# A nanobody against 7-carboxy-7-deazaguanine synthase, one mutation at a time

Our target is 7-carboxy-7-deazaguanine synthase: MENKKFWSFSDSLLNDLCGLCGVVNVCYLALSKSQCTLQLAGCNFSCKGCFSSARAGAGRDVSVEDIVECMPLGRRVLIAGGEPTLQVRELLELLSLLRGRCVILSTNGYFLSDRVVEGLFGSEVHLDLKAYTESIHREYTGRSNLPVLEAVERLHRYSVDFEVETVLIPGVVDSSEIERVAEFLSSISRDISLRIIRYVPVNGFSRRPTVEELEIAVALAERHLSYVTTSVEVRNHPVGGRVKIFF

Our starting nanobody is: QVQLQESGGGLVQAGGSLRLSCTTSGFTFDNAILSWFRQAPGEEREFVGAISWAGVVTYYADSVKGRFTISRDNAKNTFYLQMNSLKTEDTAVYYCAASGRKRTNGFRPEGFAYWGQGTQVTVSS

The two are predicted to dock like this:
Amino acid sequence: MENKKFWSFSDSLLNDLCGLCGVVNVCYLALSKSQCTLQLAGCNFSCKGCFSSARAGAGRDVSVEDIVECMPLGRRVLIAGGEPTLQVRELLELLSLLRGRCVILSTNGYFLSDRVVEGLFGSEVHLDLKAYTESIHREYTGRSNLPVLEAVERLHRYSVDFEVETVLIPGVVDSSEIERVAEFLSSISRDISLRIIRYVPVNGFSRRPTVEELEIAVALAERHLSYVTTSVEVRNHPVGGRVKIFF
Amino acid sequence: QVQLQESGGGLVQAGGSLRLSCTTSGFTFDNAILSWFRQAPGEEREFVGAISWAGVVTYYADSVKGRFTISRDNAKNTFYLQMNSLKTEDTAVYYCAASGRKRTNGFRPEGFAYWGQGTQVTVSS
């Protein structure tokens, strides 16, 4: 009997059905003293101001277990990228393996179903709500904001620790639109945190808002919400002290 | 002023059941995580399980999954820990806890701002 031949055929079928380990398409893993940043590839939005469009190309397929083994203990884990929820099955597997660690998910919220949100209970979410007005959201991202608005309510109902982030973009998402975001959030709870991010121009799209424009947006949002912050620092990590792993 | 008060601890034989209660008051926000922790002598506080404020999602430590159930009665401002199929390793002081407005820190004790006094559960063989 050809034991290897028969064994391989039967065992291969069983492995395909029972033991399939997820692989996730990854741009890189960045390590700093306090944080592991996992940058996943792909996005469902076509944001005109997206700096990650240069990074949203094809990544490399890496097993979920191998990724977690590269993450030193004692550091918080940021899962970001284009849009991590495009790989929802692998994302949920990552969250399961990272149980008990401080995990942050950065997401546009479009695919935050009840099942995904349930898997985020005990984690932290940074939710990108690009605009409240549907026509503005569609023009900027190419997609409806309705699933994102529903995700905010869902995150709140599930007591997920989350912060809504909105980029102030002159002529697109201006201070009056920021107020509409804040008013929407307050209709759910005045205690929802809003972070207003000062836009950094990419691809010749729009301009950087002035500090005065940012201060106006903050004042308008504070009419409705108890917790409003801004980005006062460059989003990029300082040079040095960071190691990137390209799988 | 948020206050938490446990009741229902006691002595029970292995394989038995016990229900703990935590009465809550003084919450001014609607997004707290309500949780049970336990601490055996000489050990750190260990997460047991949590329930969202709205009661729609629960999460359990692997060591108690399938045996323990957390529920909430909003009308009585009380949440419960139903413990079934108890084992001697479940012997501990059980604490109810609540998060502040934000931060669970991955269900570590440091993520919980408010604590009850603790109630002893002893499981005899």

The site on the target includes loop residues R99 to C102 and F121 to S123, the helical stretch H156 to Y158, and S159 and D161 in the loop beyond it. E118, E124, D191, S193 and Y227 complete the surface. At the start, side chains from all three nanobody CDRs gather around target F121, while CDR3 also reaches G100, D161 and D191.

Both chains are numbered sequentially, with no antibody numbering scheme. Every structure and outcome here is a prediction, with no binding measurement behind it. We compare each variant with the running best, beginning with the starting design.

## 1. S52F

Let's begin in CDR2, where the small S52 rests against target F121 and Y158. We replace it with phenylalanine.

The variant scores below the starting design. It cannot be placed reliably on the target, so we have no new contacts to inspect. An aromatic ring might seem a natural partner for aromatic neighbors, but there is probably too little room for one. We keep serine.

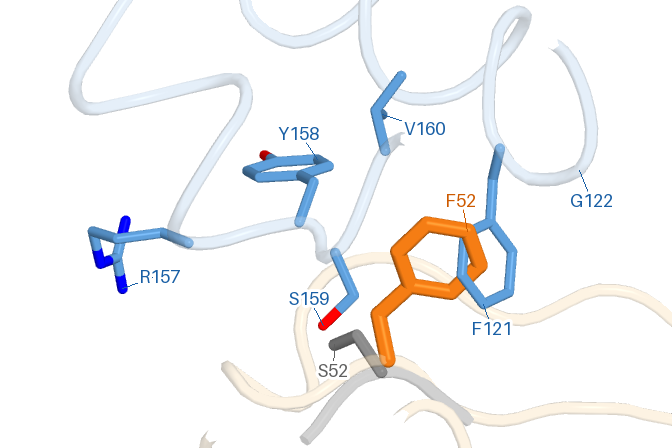
S52F laid onto the earlier design's pose near target F121 and Y158, with the old side chain gray, the new one orange and target residues blue. Dashes in these pictures mark polar contacts in a single prediction; only those that persist from model to model count as bonds in the text.

## 2. N31Y

Over in CDR1, N31 only brushes target H156 and S159. This mutation gives it the much larger side chain of tyrosine.

Computed binding goes down. Again the model finds no convincing bound arrangement. The ring may crowd this edge of the site or disturb the shape of CDR1, though we can only guess which. N31 stays.

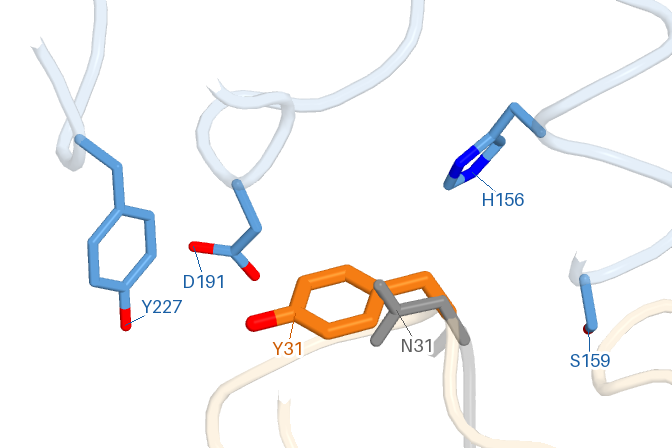
N31Y with target H156, S159, D191 and Y227.

## 3. I33V

Also in CDR1, I33 leans on target F121 and S159. Valine keeps its branched, hydrophobic character with one carbon fewer.

This variant comes out far ahead in the prediction and becomes the running best. V33 still meets F121 but no longer reaches S159, which now forms a hydrogen bond with the backbone of binder N31. Binder D30 also loses its close approach to target D191, a pairing of like charges. A plausible reading is that the shorter side chain lets the whole loop settle more comfortably.

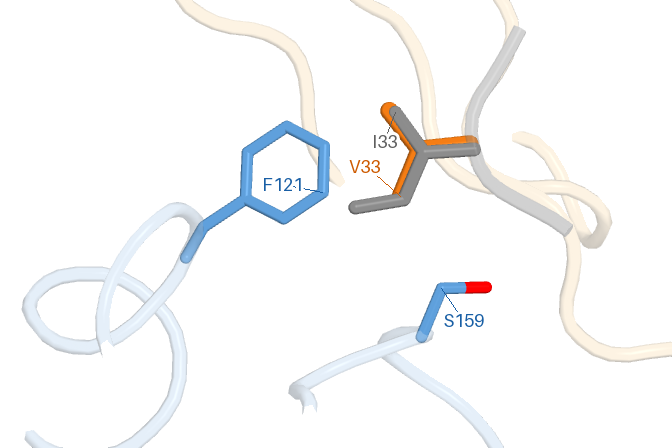
I33V beside target F121 and S159.

## 4. F112Y

With V33 carried forward, we turn to F112 in CDR3, which has no lasting contact with the target. Tyrosine adds a hydroxyl to its ring.

The mutation is predicted to be harmless, with no real gain. Y112 does not engage the target either, so presumably the hydroxyl has nothing to contribute. The running best keeps F112.

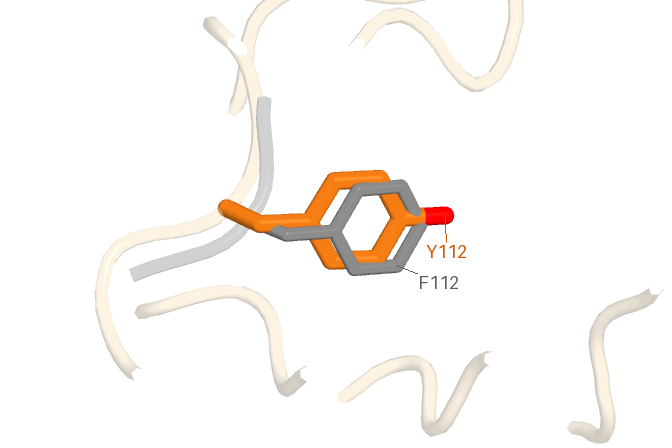
F112Y, with no target residue near enough to be drawn.

## 5. R103Y

In the running best, R103 of CDR3 forms a hydrogen bond to the backbone of target S159 and lies against D161. We exchange this flexible, charged side chain for tyrosine.

Computed binding goes down sharply. Y103 does find partners, with a hydrogen bond to target H156 and contact along S159, V160, D161 and F162. But the nanobody shifts, losing the hydrogen bonds from its N31 and A32 backbones to target S159, and from its R101 to the backbone of target D191. Accommodating the rigid ring seems to cost more elsewhere than it earns locally, and we retain arginine.

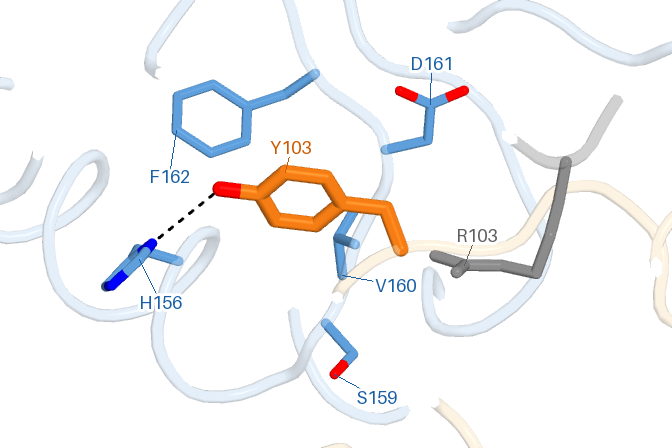
R103Y, with the old binder laid onto the new pose, near target H156 and S159 to F162.

## 6. S52F

We return to phenylalanine at position 52, now with V33 in place. The serine it replaces still sits against target F121 and Y158.

The variant scores far below the running best and is set aside. As before, no dependable pose emerges. Shortening residue 33 apparently does not open enough space for a ring here.

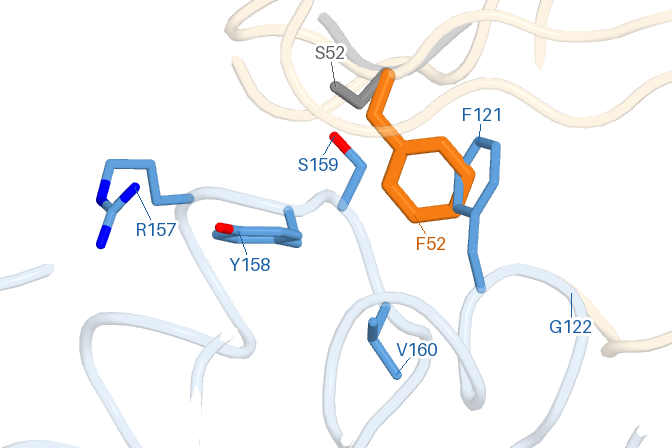
S52F in the V33 background, laid onto the earlier design's pose near target F121, G122 and Y158.

## 7. G106S

G106 in CDR3 makes glancing contact with target G100, R101 and G122. Serine gives this position a small polar side chain.

The variant falls far behind in the prediction. S106 grazes the same residues, so the contacts don't explain the loss. Glycine can adopt backbone angles that other residues find costly, and the loop may need that freedom. We keep G106.

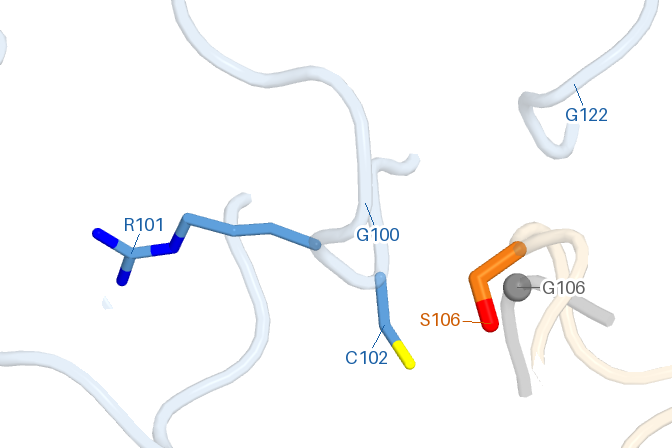
G106S near target G100, R101, C102 and G122.

## 8. A50V

Back in CDR2, the methyl group of A50 touches target F121. Valine offers that ring a larger hydrophobic partner.

This mutation is predicted to be harmful. V50 still touches F121, but binder N31 loses its backbone hydrogen bond to target S159, and binder V57 leaves target E118. Binder D30 gains a hydrogen bond to target S189 while again approaching the negative D191. The extra bulk probably nudges neighboring loops out of position, so alanine stays.

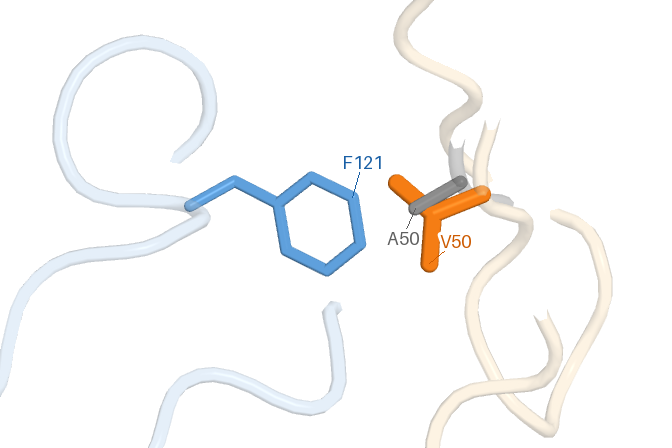
A50V next to target F121.

## 9. Y59F

Y59 in CDR2 lies against target R99 and F121. Phenylalanine preserves the ring and removes its hydroxyl.

Computed binding goes up, and F59 joins V33 in the running best. Its partners are still R99 and F121, so the contacts alone offer no explanation. Perhaps the hydroxyl is partly buried without a good hydrogen-bond partner, a cost that phenylalanine would avoid.

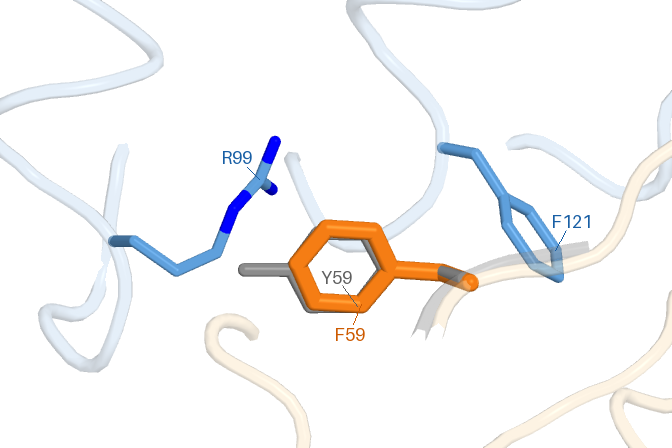
Y59F with target R99 and F121.

## 10. F29R

F29 in CDR1 sits at the fringe of the interface, just grazing target D191. Here a hydrophobic ring gives way to positively charged arginine.

The variant scores above the running best and takes its place. R29 also only grazes D191, with no salt bridge, although longer-range attraction to the acid may help. Elsewhere, framework D62 recovers the salt bridge to target R99 seen in the starting design, and binder K65 again sits near that same positive residue. We cannot tell which effect matters most.

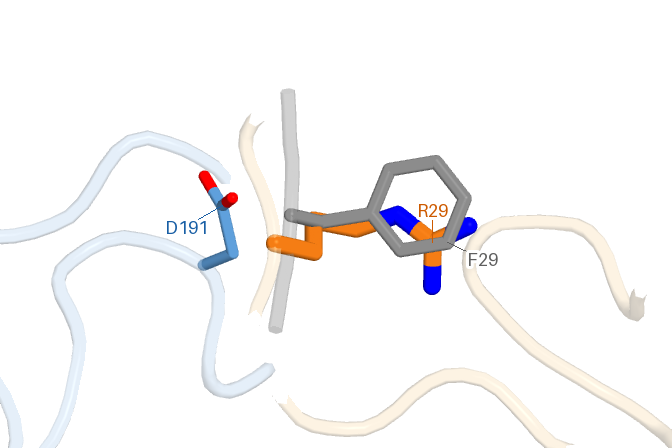
F29R near target D191.

## 11. F107V

We now carry R29, V33 and F59. In CDR3, F107 presses against target F121 and G122, and this mutation shrinks it to valine.

The predicted harm is large. V107 keeps contact with F121 but loses G122, and the nanobody moves. Binder S52 and V57 come away from target F121, and binder F59 from target R99. A new salt bridge between binder K102 and target E124 does not compensate. The large ring probably braces the whole cluster around F121, and we keep it.

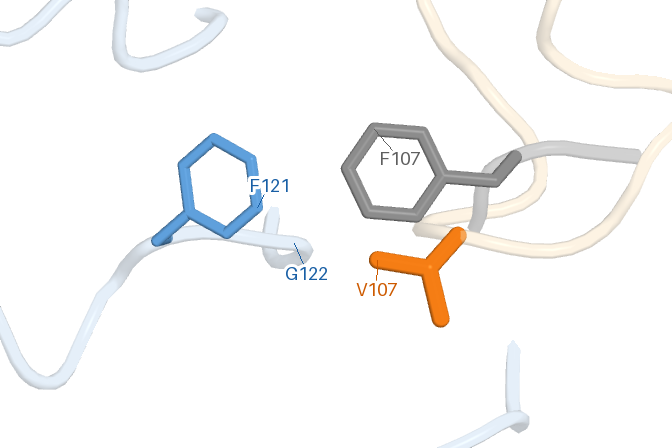
F107V beside target F121 and G122.

## 12. N105A

N105, also in CDR3, lightly touches target C102 and G122. Alanine removes its amide group.

The two designs come out about level in the prediction. A105 has no persistent target contact, which suggests that those light touches contribute little. The running best retains N105.

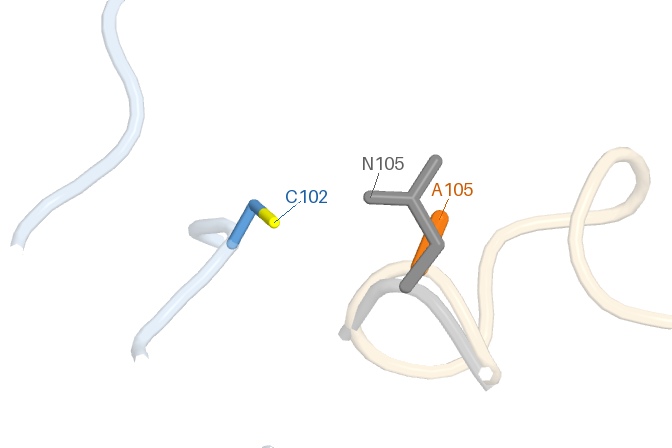
N105A near target C102.

## 13. R103L

In the current running best, binder R103 lies against target E124 and forms a salt bridge with it. This time we replace it with leucine.

Computed binding is essentially unchanged, so arginine stays. The salt bridge disappears, as does a backbone hydrogen bond between binder G106 and target G122, while the L103 backbone bonds to target D161. Now recall the tyrosine variant. Both mutations remove the charge, so tyrosine's predicted penalty more likely comes from its shape and the accompanying shift in pose.

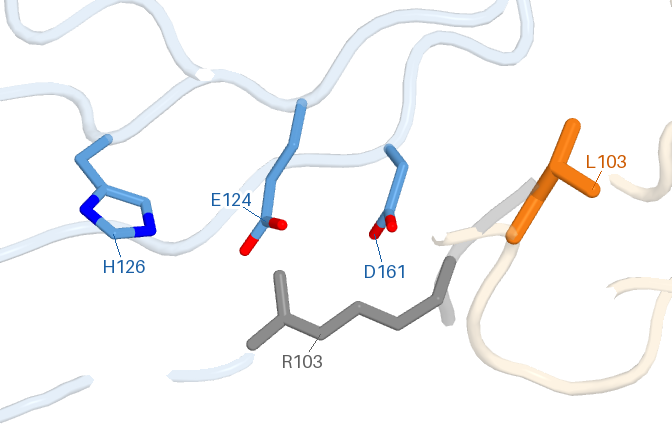
R103L with target E124, H126 and D161.

## 14. V33N

V33 in CDR1 rests on the ring of target F121. Asparagine is similar in size but carries a polar amide.

The variant scores far below the running best, and no trustworthy placement is found. Burying an amide against that ring would probably strip away its water without supplying replacement hydrogen bonds. Taken with isoleucine, this suggests that position 33 favors a side chain both compact and nonpolar. Valine stays.

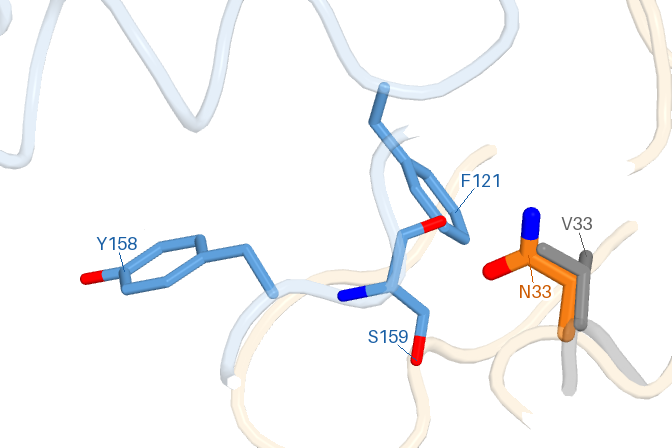
V33N laid onto the earlier design's pose near target F121, Y158 and S159.

## What the predictions favor

The best design overall carries F29R, I33V and Y59F, and its predicted binding is far above that of the start.

Its sequence is: QVQLQESGGGLVQAGGSLRLSCTTSGFTRDNAVLSWFRQAPGEEREFVGAISWAGVVTFYADSVKGRFTISRDNAKNTFYLQMNSLKTEDTAVYYCAASGRKRTNGFRPEGFAYWGQGTQVTVSS

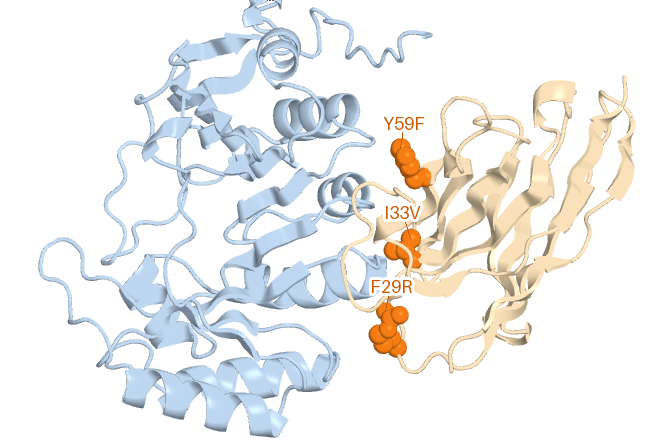
The whole final complex, with the target pale blue, the binder pale orange and the side chains that differ from the start as orange spheres.

So what does this target want? Above all, the predictions favor a closely fitted enclosure for its F121. The binder supplies small side chains at A50 and S52, compact hydrophobic ones at V33 and V57, and phenylalanine rings at 59 and 107. Size has to be judged position by position, since computed binding suffers both from enlarging 50 and from shrinking 107.

Around that core, the modelled interface relies heavily on backbone hydrogen bonds. Binder N31, A32 and W53 hold target S159, binder T104 and G106 hold target G122, and binder R101 and R108 reach the backbones of target D191 and G100. At the fringe, arginine is favored over phenylalanine at binder position 29, while leucine at 103, alanine at 105 and tyrosine at 112 are tolerated.

The predictions argue against aromatic rings at binder positions 31, 52 and 103, extra bulk or a polar amide at 33, and even a small serine in place of G106. They favor side chains that fit their own spot while leaving the neighboring contacts intact.